The target is a Zn-dependent protease from Zhihengliuella.

Target sequence: MAGIKRDPESLLPVIVDEAQADALVAGDDPCDAVVVHIAREQYREAAELVAETRLADPQNIRMRMLDTDLQRAMGKADAAISRLRALLEEFKGSSHEPMLNQYLGILYYSVGDLTGAEHRFQRALDLHTAAGSTPRRAELARRSLEAVHRRASLVR

Starting minibinder: MDFEKLPGMSVDEIVKEIRKENKQNEYINELDDKSLRDALEQLKKLSSNFSPEKKAEVFRKFLKLLIVFSYFGNDEEVVKEALRSLVEEVK

All structures and binding effects here are model predictions, so experiments might show something different.

Think of the first mutation, binder Y71I, as a predicted upgrade to binding. The tyrosine, in helix 5, lies against target A47, D67, L70 and M74 and hydrogen bonds to D67. Isoleucine keeps A47, M74 and a backbone hydrogen bond to target K76. This largely nonpolar patch seems to suit a compact aliphatic side chain, even without the bond to D67. The variant becomes the working design.

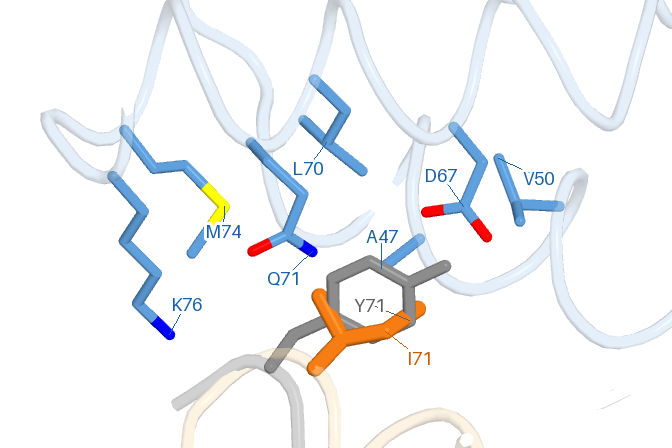
Y71I, with the old side chain gray, the new one orange, and target residues including A47, D67, L70 and M74 blue. Only one of the repeated predictions is pictured each time, with dashes for its possible hydrogen bonds; the text goes by what most predictions agree on, which may be fewer bonds.

With E30L installed in helix 3, the binder is predicted to be far inferior. The glutamate forms a salt bridge with target R83, whereas leucine finds no stable partner. Binder Q24 and E26 also lose their bonds to target R54, so the cost may reflect a wider disturbance of this polar region. We keep E30.

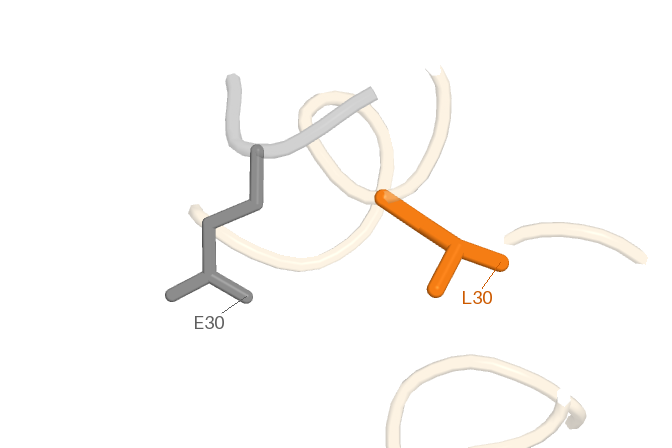
E30L, with the old binder overlaid on the new pose and no target residue near enough to draw.

Next, Q24I with Y27T registers as far worse than the working design in predicted binding. The loop glutamine hydrogen bonds to target Q59 and, through its backbone, to R54; isoleucine instead rests against L55. In helix 3, threonine bonds to target R54 and R83 but gives up the tyrosine's bonds to D67 and Q71. Binder E30 loses its salt bridge too. The new contacts apparently cannot replace the old network, and neither mutation is kept.

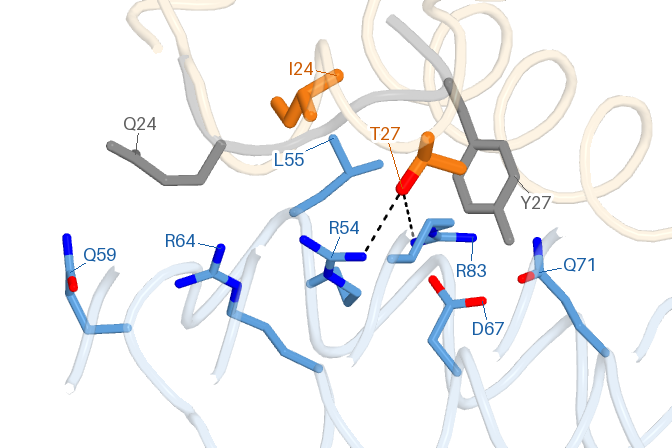
Q24I and Y27T among target R54, L55, Q59, D67, Q71 and R83.

With L36F and F72L, the binder appears in the model to bind more tightly. Position 36, in helix 4, makes no lasting target contact with either side chain. In helix 5, leucine keeps the phenylalanine's packing against target Y43, R44 and A47 but lets go of M74, while binder I71 shifts from M74 to L70. A smaller hydrophobe may let the helix settle better, though F36 could contribute from within the binder. Both mutations enter the working design.

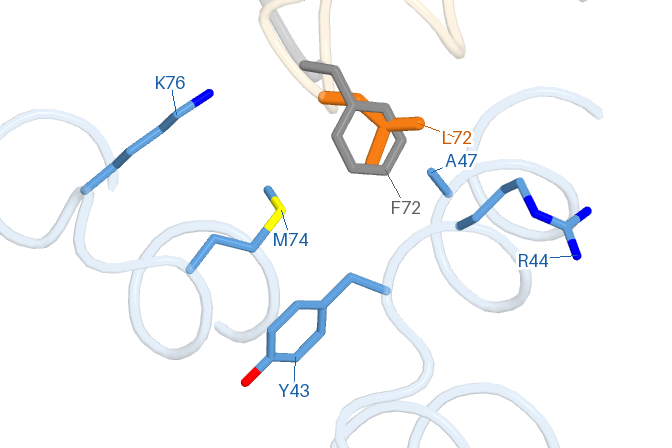
F72L beside target Y43, R44, A47 and M74.

D32E has essentially no effect on predicted binding. Neither acid at this loop position engages the target steadily. The salt bridge from binder E30 to target R83 disappears, suggesting that this bridge alone is dispensable. The working design stands.

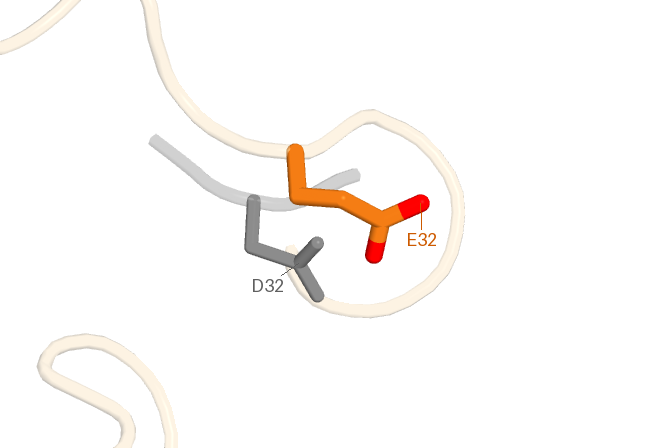
D32E, with no target residue close enough to show.

Benchmarked against the working design, the F69Y variant ranks about equally for predicted binding. This helix 5 phenylalanine has no regular target contact, and tyrosine only grazes target R44. Binder K64 gains a salt bridge to target E48 without evident benefit, and F69 stays.

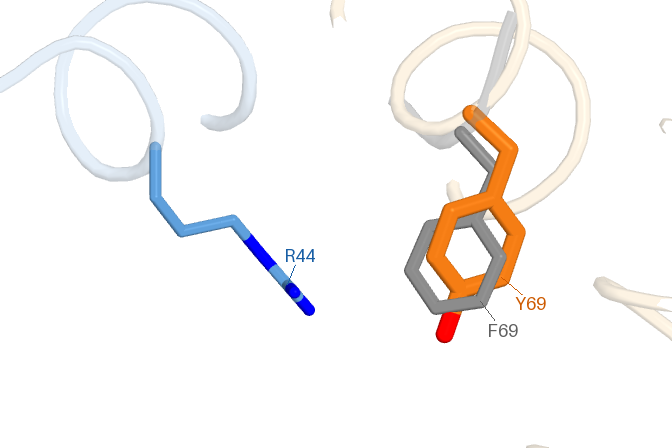
F69Y near target R44.

Think of E26A with E89K as a downgrade to predicted binding. E26, in helix 3, forms salt bridges with target R54 and R83, which the short, uncharged alanine hardly reaches. Position 89, in helix 6, has no steady target contact before or after. The lost charge pairing is the likelier cause, although the mutations are not separated. We discard both.

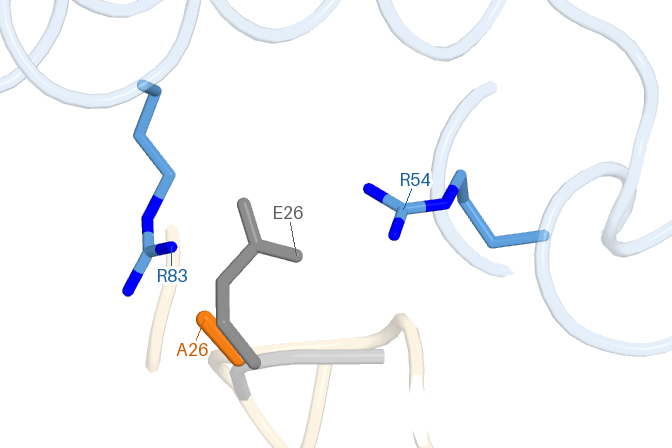
E26A between target R54 and R83.

With E26W and L72I installed, the binder is expected to be inferior. Tryptophan lies against target D67, T68 and R83 but cannot supply the glutamate's salt bridges. Isoleucine at 72 retains target R44 and A47 while losing Y43, perhaps because it branches closer to the backbone. Either change could account for the decline, and neither is carried forward.

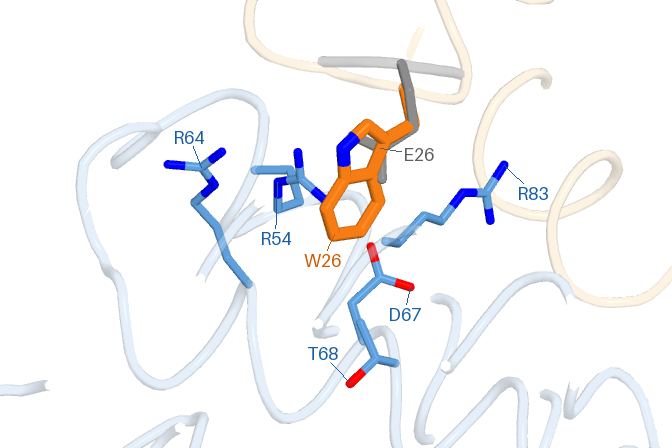
E26W among target R54, D67, T68 and R83.

Q24I on its own comes out worse than the working design in the prediction. Isoleucine again moves against target L55, and the backbone hydrogen bond to R54 passes to binder K23. Binder Y27 gains a bond to R54 but loses its bond to target Q71 and its packing against D67 and R83. A hydrophobe here seems to pull the loop and nearby helix into a less favorable arrangement. Q24 stays.

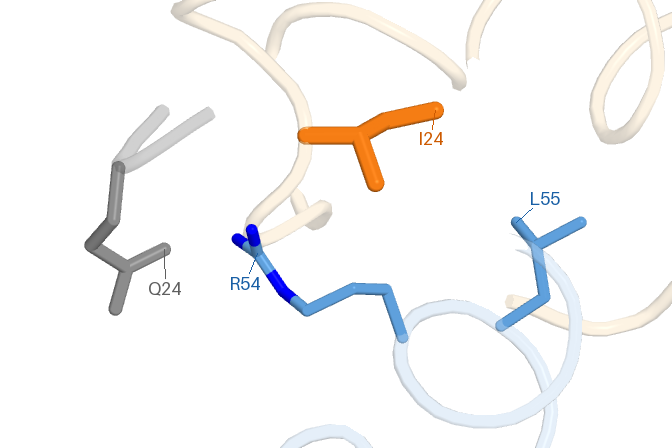
Q24I near target R54 and L55, with the old binder overlaid on the new pose.

With E53D, the binder appears to bind about as tightly in the model. This helix 5 position has no persistent target contact with either residue, and the mutation shortens the side chain while preserving its charge. We leave the working design unchanged.

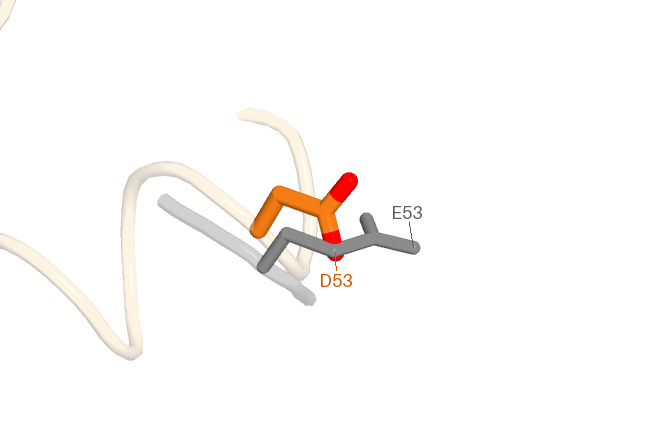
E53D, with no target residue within drawing range.

For F3Y with F69Y, the predicted effect on binding is neutral. Neither phenylalanine holds a target contact, and the tyrosines merely brush the surface, Y3 from helix 1 at target L55 and Y69 at R44. The bridge from binder K64 to target E48 reappears and that from binder E30 to target R83 drops out, with no net consequence. Neither mutation is adopted.

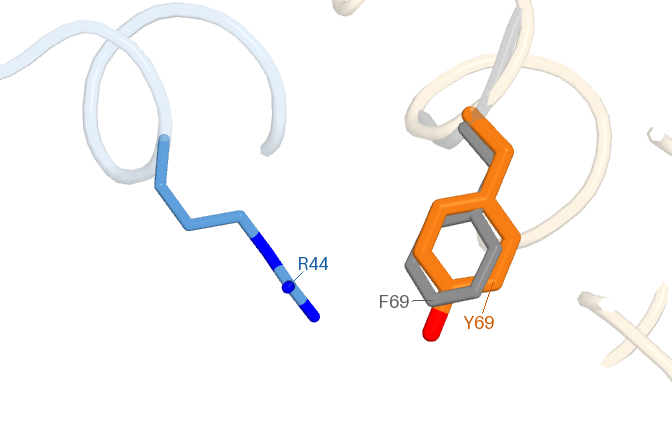
F69Y, from the double mutant, beside target R44.

Benchmarked against the working design, the variant carrying E4S and Y27S ranks about the same for computed binding. Position 4, in helix 1, stays clear of the target. Serine at 27 gives up the tyrosine's hydrogen bonds to target D67, Q71 and R83, and binder E26 loses its bridge to R83 while retaining R54. The contacts do not explain why this costs so little, but they caution us that a well-connected residue need not be essential. The working design stands.

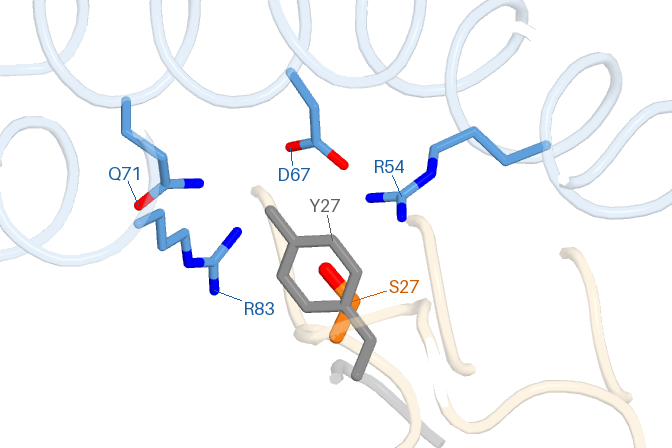
Y27S facing target R54, D67, Q71 and R83.

Think of E30Y as a large predicted downgrade. Like leucine, tyrosine loses the salt bridge to target R83 and finds no replacement, and binder Q24 and E26 again let go of target R54. Since other variants lose the E30 bridge harmlessly, the damage more plausibly comes from an uncharged, bulky residue unsettling the hold on R54. We retain the glutamate.

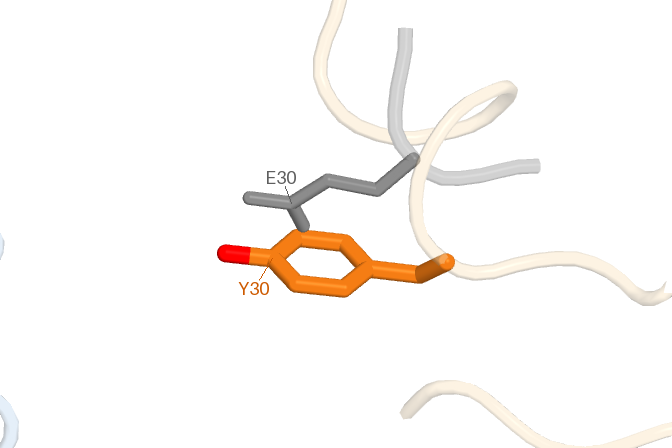
E30Y, with the old binder superimposed on the new pose and no target residue close enough to draw.

With E26N installed, the binder is modelled as much inferior. Asparagine hydrogen bonds to target R83, and its backbone bonds to R54 and R83, but the salt bridges are gone. Binder Q24 also loses target R54, and binder Y27 loses target D67. Together with the alanine and tryptophan variants, this suggests that the arginines favor a negative charge here, even though it sits near the acidic D67. E26 stays.

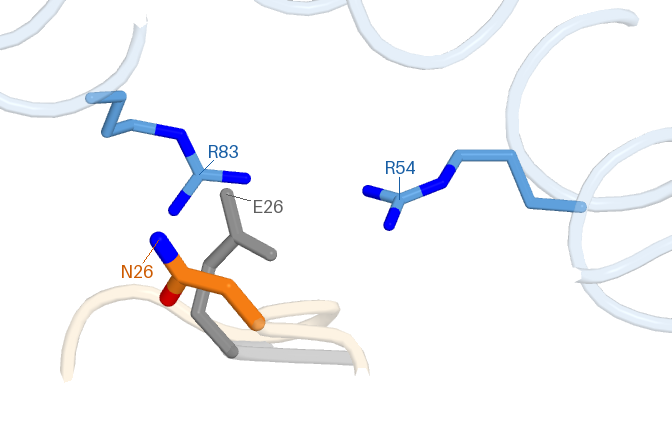
E26N beside target R54 and R83.

E21Y with V90I registers as equivalent to the working design in predicted binding. Neither original residue contacts the target steadily. The tyrosine, in helix 2, only skims target P58, and the isoleucine, in helix 6, remains outside the interface. Neither is kept.

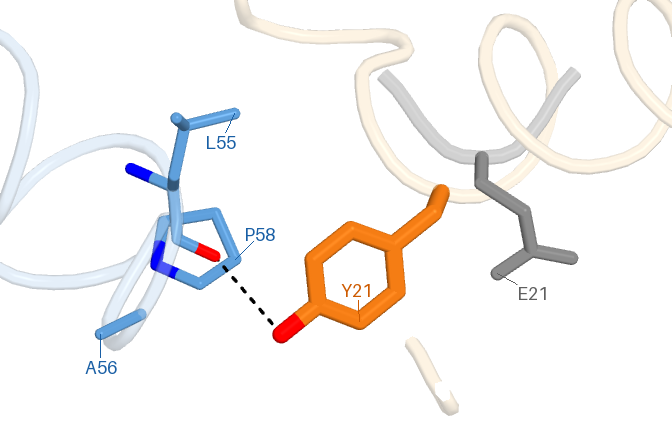
E21Y near target L55, A56 and P58.

With Q24K and I28T, the binder appears to bind far less tightly in the model. Lysine loses the backbone bond to target R54, and threonine loses the isoleucine's faint contact from helix 3 with target L55. The binder shifts on the target, and its E26 loses both salt bridges. A positive charge may be unwelcome near the target's arginines, or the polar threonine may loosen the helix; the pair cannot tell us which. We drop both.

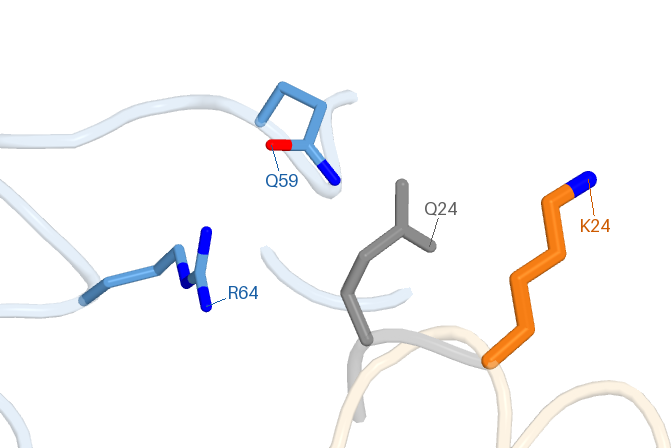
Q24K near target Q59 and R64.

The best design overall carries Y71I, L36F and F72L. It is predicted to bind far better than the starting design, and its interface is modelled with confidence.

Final sequence: MDFEKLPGMSVDEIVKEIRKENKQNEYINELDDKSFRDALEQLKKLSSNFSPEKKAEVFRKFLKLLIVFSILGNDEEVVKEALRSLVEEVK

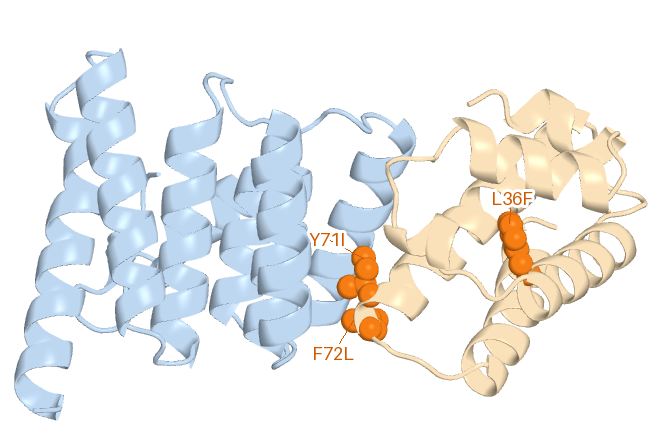
The final complex, with the target pale blue, the binder pale orange, and side chains that differ from the start as orange spheres.

The predictions favor a binder that serves two kinds of surface on this target. Along helix 5, they favor aliphatic side chains: binder L63 and I67 against target L55, V68 against A47 and E48, I71 against A47, V50 and L70, and L72 against Y43, R44 and A47, with binder K64 pairing with target E52. Isoleucine outperforms tyrosine at 71, while the support for L72 comes jointly with F36. Positions 63, 64, 67 and 68 are supported by their contacts alone.

Opposite target R54 and R83, the predictions favor glutamates at binder positions 26 and 30 and glutamine at 24, with the hold on R54 seemingly the part most worth protecting. Position 27 is less settled, since serine is tolerated alongside E4S while threonine fares poorly alongside Q24I. They argue against removing the charge at 26, against hydrophobic or aromatic residues at 30, and against isoleucine at 24 or the Q24K and I28T pair. They offer little reward for side chains that only graze the edge of the interface.